# Fitting a nanobody to the helices of a Nitrosomonas toxin

A helical surface that mixes charged and oily side chains poses an awkward chemical problem. Covering the oily parts can pay, but burying a nearby charge costs energy unless something replaces the water around it. The target here, a toxin from Nitrosomonas, offered such a surface to a nanobody binder. The structures and changes in binding reported below were all predicted by computation, and none was measured.

Target sequence: MSSPNSYELIITNPARDDLEAIAVYSFIKWGEELTTKYTEELYETITNIANNPETGKSRYGVPRVIKGCKSGRHVVFYRIAGQTIFIIRVLHETMDHGRHF

Starting nanobody: EVQLVESGGGLVQAGESLRLSCAASGSILESGVTGWYRQPPGKQREGVAAISNKGSTGYAESVKGRFAISKANAKNTVYLQMNSLRPEDTAVYYCKVQEWFAGYWGQGTQVTVSS

This is the structural model for those sequences.
């Protein structure tokens, strides 16, 4: 049962595409154990954003309404609209994030 | 309730081809990333090929140009076409589907490539 202050979480189509690309890459580059752990940590970060959206930080070159939370080598980008959190993108930390917004 | 059943393994000579199949129960292939791992004798499992929900593919460098992954959603099946097989491709091949937090494995099918 969610608390009265829980946010609804929506993963946008671009973010879903990002997550799938990460999974394909990880599936190929890493062993099964490491891939599973990395994927679980990513989804835990996304879930935690819904529970505590104030932990995200503004990032250089990214619009200020968009916050980022780091998970491993990726940053989960989101914005808050009312009681809904939109996961916008999941980008590798070395990317030029501003070019994707 | 999700089950993955691999088939198509066997004994072949170097240079020959095999096609592996991974039949899934339900519609799991429409919502997850599906791929093939292999475990060579005495070695750890390694990733071979993967295909995303939208059909994007990735391949281990050692199999690029020789192996092709595809899926047929109408048959709920993912295929691995293995061409120009080499003795070092000898392994138990496993199908895996990753759907969000849940990972599903098949039991594996043996591929043996003789010189």
């Amino acid at each position: 049962m969610s608390s009265p202050n829980s946010y609804e979480l929506i993963i946008t189509n671009p973010a879903r595409d990002d997550l799938e690309a990460i999974a394909v890459y990880s599936f190929i580059k890493w062993g099964e154990e490491l891939t599973t752990k990395y994927t679980e940590e990513l989804y835990e970060t996304i879930t935690n954003i819904a529970n505590n959206p104030e932990t995200g930080k503004s990032r250089y070159g990214v619009p200020r309404v968009i916050k980022g939370c780091k998970s491993g080598r990726h940053v989960v980008f989101y914005r808050i609209a009312g009681q809904t959190i939109f996961i916008i993108r999941v980008l590798h930390e070395t990317m030029d994030h501003g070019r994707h917004f | 309730e999700v089950q993955l059943v691999e088939s198509g393994g066997g004994l072949v000579q170097a240079g020959e081809s095999l096609r592996l199949s991974c039949a899934a129960s339900g519609s799991i292939l429409e919502s997850g990333v599906t791929g093939w791992y292999r475990q060579p004798p005495g070695k750890q499992r390694e990733g071979v090929a993967a295909i995303s929900n939208k059909g994007s593919t990735g391949y281990a460098e050692s199999v690029k140009g020789r192996f092709a992954i595809s899926k047929a959603n109408a048959k709920n099946t993912v295929y691995l076409q293995m061409n120009s097989l080499r003795p070092e491709d000898t392994a138990v091949y496993y199908c895996k589907v990753q759907e969000w937090f849940a990972g599903y494995w098949g039991q594996g099918t043996q591929v043996t490539v003789s010189s």

Residues are numbered sequentially along each chain, not by an antibody convention. All mutations were in the binder, and each mutant was built on and compared with the best design so far, called the template.

## G58E + Y59S

With G58E + Y59S in place, the binder was predicted to match the template. In CDR2, G58 had only grazed target V24 and I28, whereas the carbon stem of glutamate rested against both. Position 59 stayed marginal. The added contact brought no clear benefit, and the starting design remained the template.

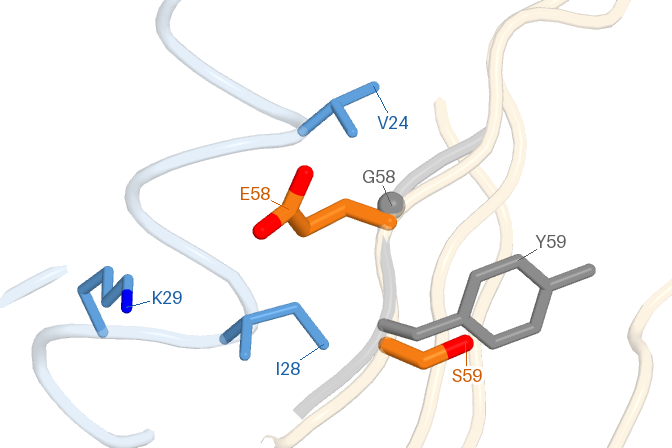
G58E + Y59S near target V24, I28 and K29, with old side chains in gray, new ones in orange and target residues in blue. Here and below, any dashes link polar atoms that lie close in one sampled model; a bond that most other predictions lack is treated as absent in the text.

## A50Y + G58Q

With A50Y + G58Q, the modelled binder held the target less tightly. A50, in CDR2, had nestled against target V24 and F27, and the mutant could not be placed reliably. A tyrosine may have been too big for the alanine's space, though G58Q could have contributed.

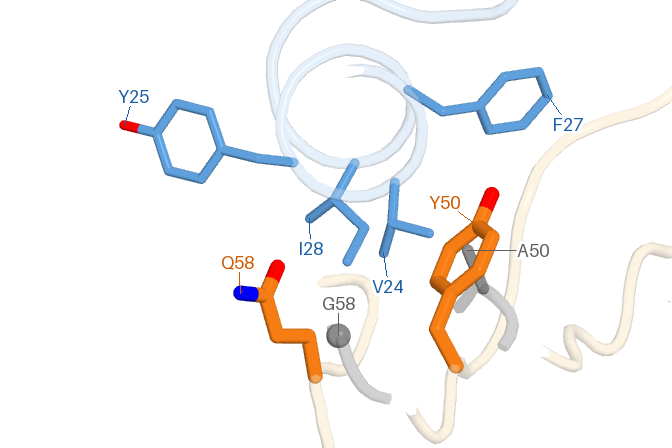
A50Y + G58Q beside target V24, Y25, F27 and I28.

## K96L + Q98E

Modelling suggested that, upon K96L + Q98E, the binder lost affinity. In CDR3, K96 had lain against target F27 and hydrogen-bonded to T36, while Q98 skimmed T36 and T39. No trustworthy complex emerged. Leucine cannot make lysine's side-chain hydrogen bond, and the pair also shifted the loop's charge toward negative beside an acidic surface. Either might have hurt.

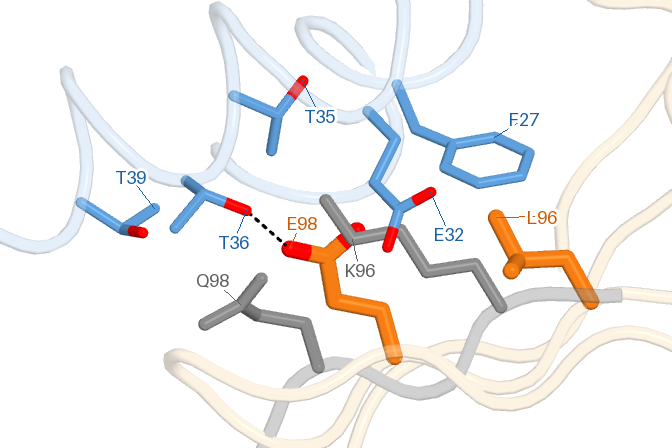
K96L + Q98E near target F27, E32, T36 and T39.

## G58S + Y59Q

Carrying G58S + Y59Q, the binder was expected to do about as well as the template, which was retained. As before, position 58 only brushed target V24 and I28, and position 59 only I28. The tyrosine ring seemed dispensable.

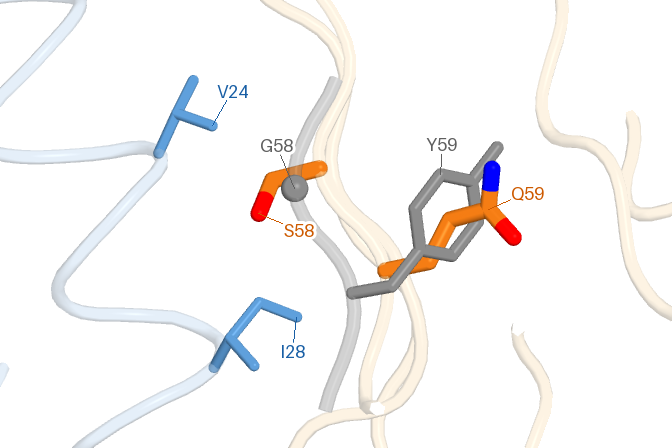
G58S + Y59Q beside target V24 and I28.

## N53Q + F101L

With N53Q + F101L, predicted binding was about as tight as before. The longer Q53 in CDR2 reached target E20, and L101 in CDR3 kept the phenylalanine's contact with target Y43 while adding E40. An aromatic ring appeared unnecessary at 101, but the template stayed unchanged.

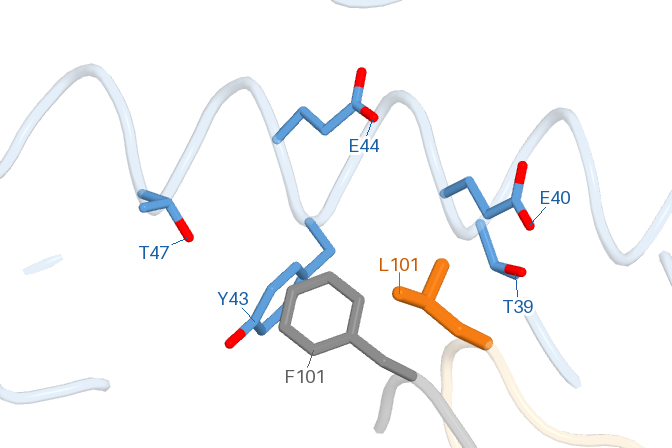
F101L near target E40, Y43 and E44.

## S31F + S52V

Upon S31F + S52V, the binder gained affinity in the model. S31 in CDR1 had made no lasting contact, but phenylalanine reached target L19, a natural hydrophobic pairing. In CDR2, V52 pressed on target E20, which serine had barely met, and elsewhere binder E30 formed a salt bridge with target R16. Both mutations entered the template, with their separate contributions unresolved.

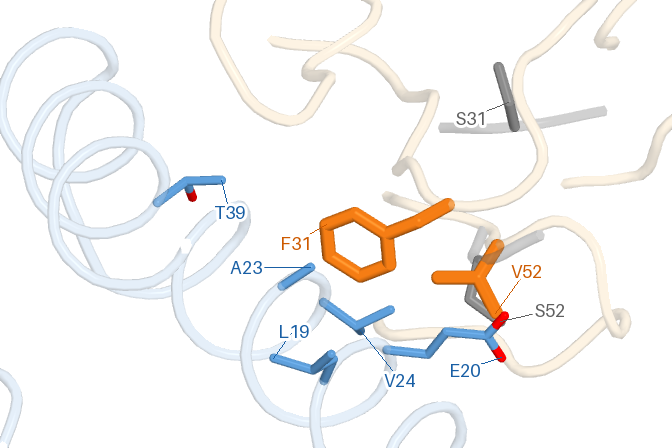
S31F + S52V near target L19, E20, A23 and V24, with the old binder laid onto the new pose.

## G35W + V52Y

With G35W + V52Y in place, the binder was predicted to fall far short of the template. G35 in CDR1 had sat at the edge of target F27, and V52 against E20. The mutant had no dependable binding position, plausibly because two large rings had arrived where there was little room.

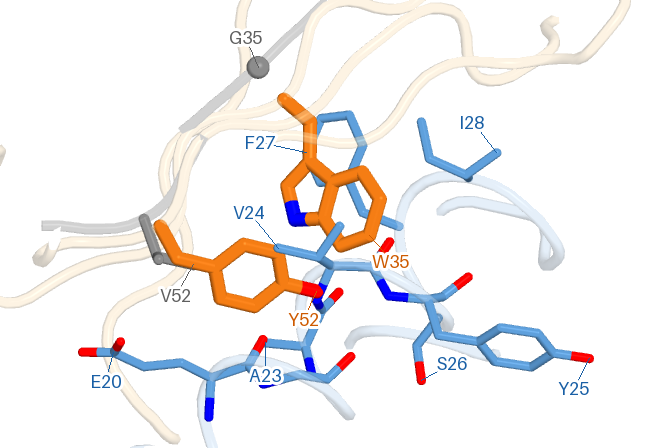
G35W + V52Y laid onto the earlier design's pose, near target E20, V24 and F27.

## Y59W + E99S

With Y59W + E99S, computed binding weakened. Tryptophan merely grazed target I28, as tyrosine had, and position 99 in CDR3 stayed peripheral to target T39. The salt bridge from binder E30 to target R16 disappeared, but the contacts at the mutated positions did not explain the decline.

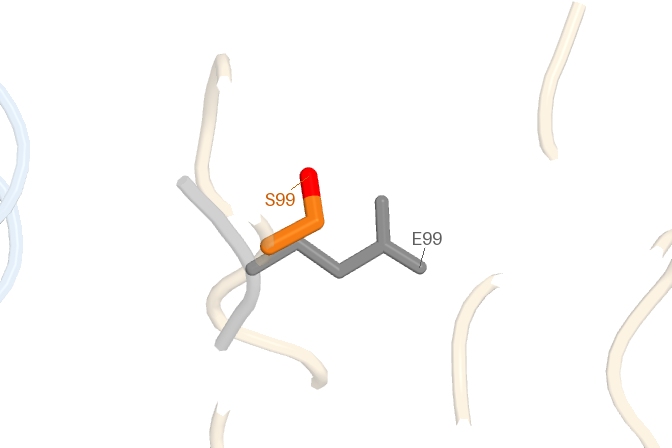
E99S, with no target residue close enough to be drawn.

## V33N + T34H + F101L

Modelling suggested that V33N + T34H + F101L cost the binder much of its affinity. V33 in CDR1 had covered target A23 and F27, with T34 just touching F27, and the mutant yielded no reliable complex. Since F101L had been tolerated earlier, suspicion fell on the CDR1 pair. A polar asparagine is a poor chemical match for that oily patch.

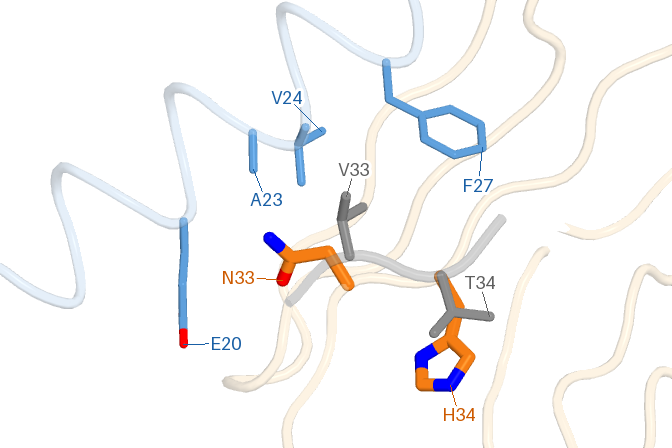
V33N + T34H laid onto the earlier design's pose, near target A23, V24 and F27.

## V52S + G58E + G103A

With V52S + G58E + G103A, the binder was predicted to outbind the template. The restored S52 kept contact with target E20, E58 lay across V24 and I28, and A103 in CDR3 began to brush T36. Binder K54 also gained a backbone hydrogen bond with target E20. All three mutations were carried forward, although G58E had made little difference in its earlier pairing and none could be credited alone.

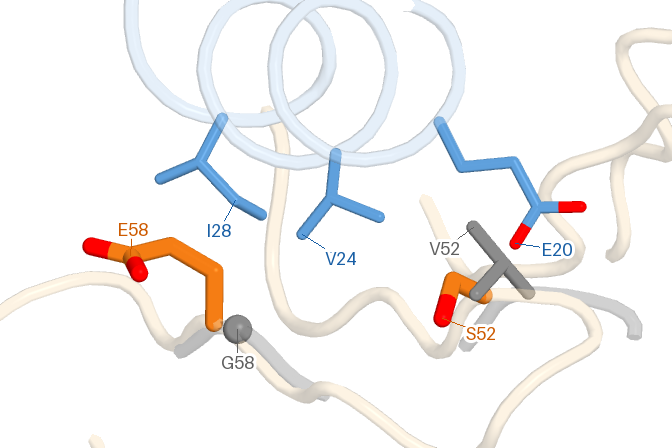
V52S + G58E beside target E20, V24 and I28.

## F31L + T57D

With F31L + T57D, the binder's expected grip loosened. F31 had been resting on target E20, but leucine found no stable partner, and D57 in CDR2 lost threonine's faint touch on V24. Binder S52 and K54 also lost contacts with E20. Shorter reach at 31, or another acid near an acidic helix, may have been responsible.

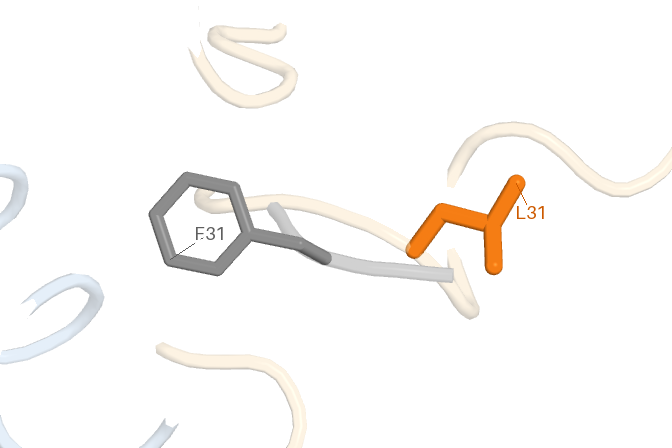
F31L with the old binder laid onto the new pose and no target residue close enough to be drawn.

## K54G + S56I

Upon K54G + S56I, predicted affinity rose. In CDR2, glycine gave up lysine's salt bridge with target D17 but kept the backbone hydrogen bond with E20. Where S56 had only skimmed target V24, isoleucine spread over E20, A21 and V24, and binder S52 now hydrogen-bonded to E20. Closer packing and that new bond probably outweighed the lost ion pair. This became the template.

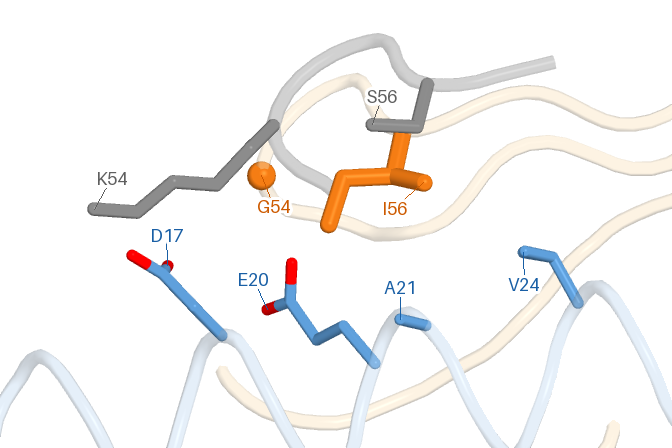
K54G + S56I against target D17, E20, A21 and V24.

## S52H + A103P

With S52H + A103P in place, the modelled binder badly underperformed the template. Histidine abandoned serine's hydrogen bond to target E20 and moved onto A21 and V24, while P103 lost the light contact with T36. The whole binder shifted, breaking its salt bridge to target R16. Bulk at 52 was a plausible cause, as was proline's constraint on the CDR3 backbone.

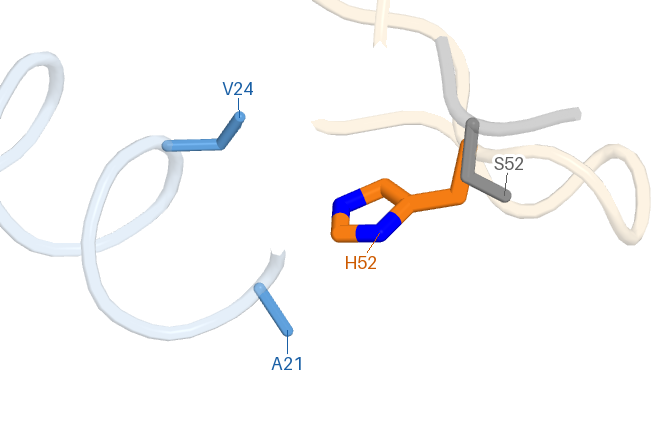
S52H near target A21 and V24, with the old binder laid onto the new pose.

## F101V + A102G

With F101V + A102G, the binder was predicted to bind more tightly. V101 kept the contact with target Y43 and added E40. A102 had made no lasting contact, but glycine formed a backbone hydrogen bond with target E40. Smaller residues may have let CDR3 settle closer to the helix, and both joined the template.

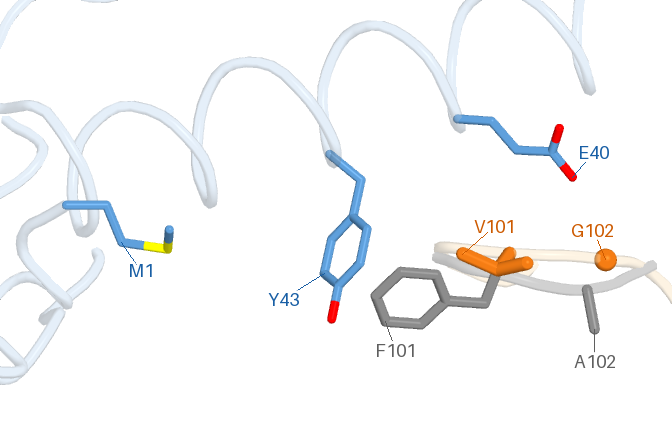
F101V + A102G beside target E40 and Y43.

## E30D + N53R + V101L

Modelling suggested that, upon E30D + N53R + V101L, the binder lost affinity. The shorter D30 no longer formed a salt bridge with target R16, and R53 remained marginal at E20. L101 touched target Y43 but not E40, and hydrogen bonds from binder G102 to E40 and K96 to T36 vanished. Leucine may have disturbed the loop's closer fit.

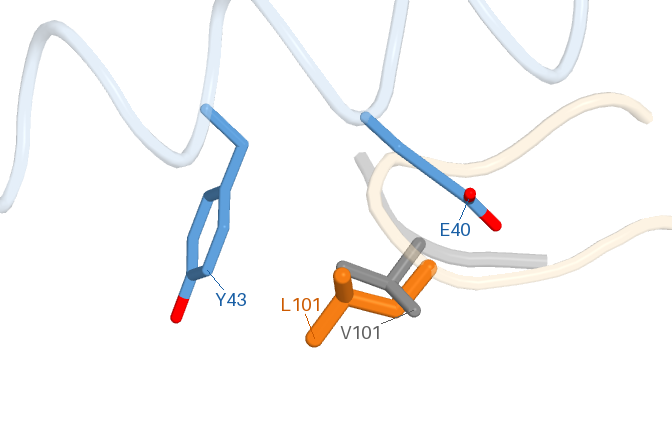
V101L beside target E40 and Y43.

## V33G + I56Y

Carrying V33G + I56Y, the binder was expected to trail far behind the template. V33 had covered target A23, V24 and F27, while glycine barely reached V24. Tyrosine traded isoleucine's packing on target D17, E20 and A21 for glancing contacts, and binder S52 and G54 lost their hydrogen bonds to E20. One position seemed underfilled and the other overfilled.

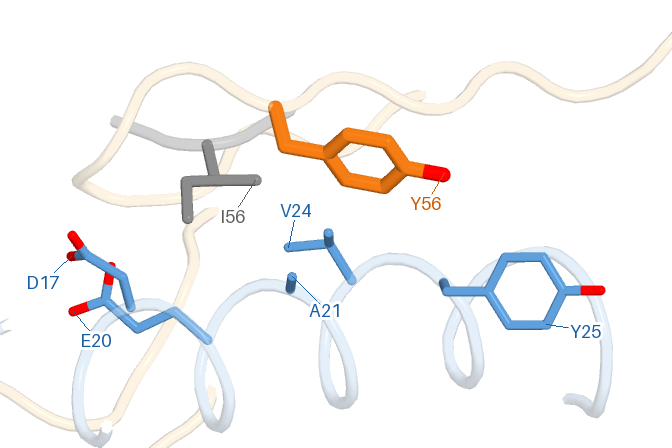
I56Y near target D17, E20, A21 and V24.

## E30D + N53Q

With E30D + N53Q, computed binding was essentially unchanged, and the template was kept. D30 lost the salt bridge to target R16, while Q53 only grazed E20, like asparagine. The bridge therefore looked expendable, suggesting that N53R or V101L lay behind the earlier triple mutant's decline.

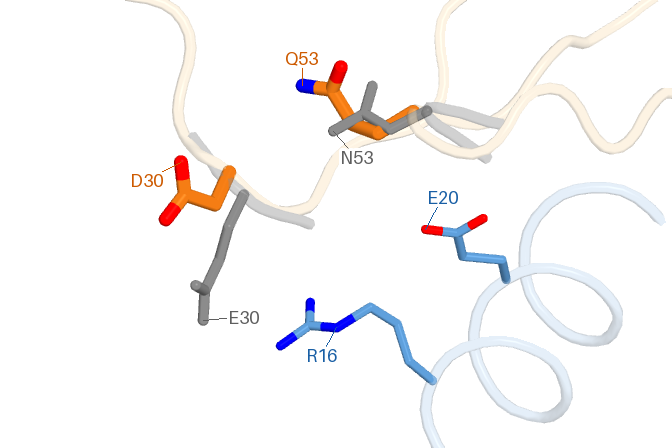
E30D + N53Q near target R16 and E20.

## S52R + T57K

Upon S52R + T57K, predicted affinity fell steeply. Arginine might seem a natural partner for target E20, but it lost serine's hydrogen bond and lay against A21 instead, while K57 made no stable contact. The binder shifted, pulling its F31 off target L19 and E20. As with tyrosine and histidine, size at 52 probably mattered, although each was tested alongside another mutation.

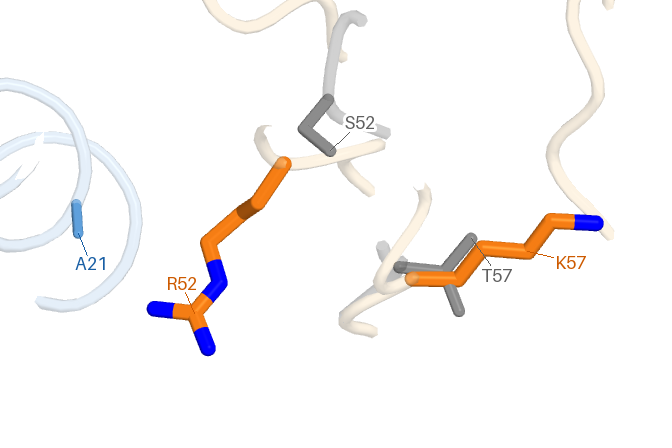
S52R near target A21, with the old binder laid onto the new pose.

## The best design and what the target favored

The best design carried S31F + K54G + S56I + G58E + F101V + A102G + G103A. It was predicted to bind far better than the starting nanobody, with moderate confidence in the modelled interface.

Final nanobody: EVQLVESGGGLVQAGESLRLSCAASGSILEFGVTGWYRQPPGKQREGVAAISNGGITEYAESVKGRFAISKANAKNTVYLQMNSLRPEDTAVYYCKVQEWVGAYWGQGTQVTVSS

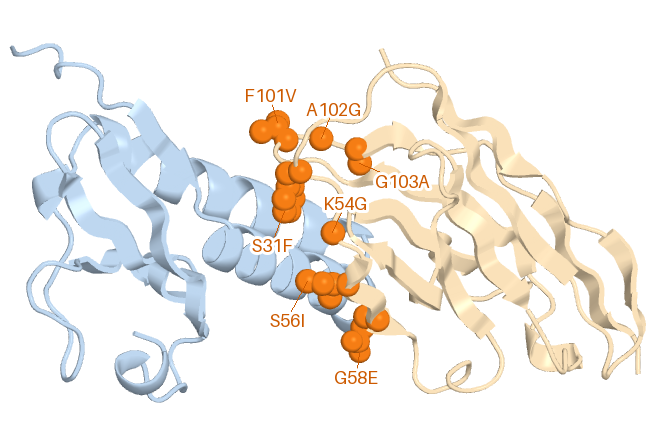
The final complex, with the target in pale blue, the binder in pale orange and side chains that differ from the start as orange spheres.

The predictions favored compact hydrophobic residues, binder V33 and A50, over the target's oily patch of A23, V24, F27 and I28. Phenylalanine at 31 reached target L19, and isoleucine at 56 fitted along D17, E20 and A21. In CDR3, binder W100 covered target L19 and Y43, with the small V101 alongside.

Target E20 and E40 were best met by small residues able to hydrogen-bond at close range: binder S52 and G54 for the first, G102 for the second. Binder K96 and Q98 supplied hydrogen bonds to target T36. Framework residues Y37, R45 and W105 gathered around target E32, though they were never varied. Salt bridges to target D17 and R16 appeared optional, and binder positions 53, 58 and 59 tolerated several substitutions.

Because mutations came in groups, the warnings remain inferences. The predictions argued against bulky side chains at binder positions 35, 50 and 52, an aromatic ring at 56, a polar residue or glycine at 33, and charges added at 57. Above all, they favored side chains sized to let the loops lie close against the helices.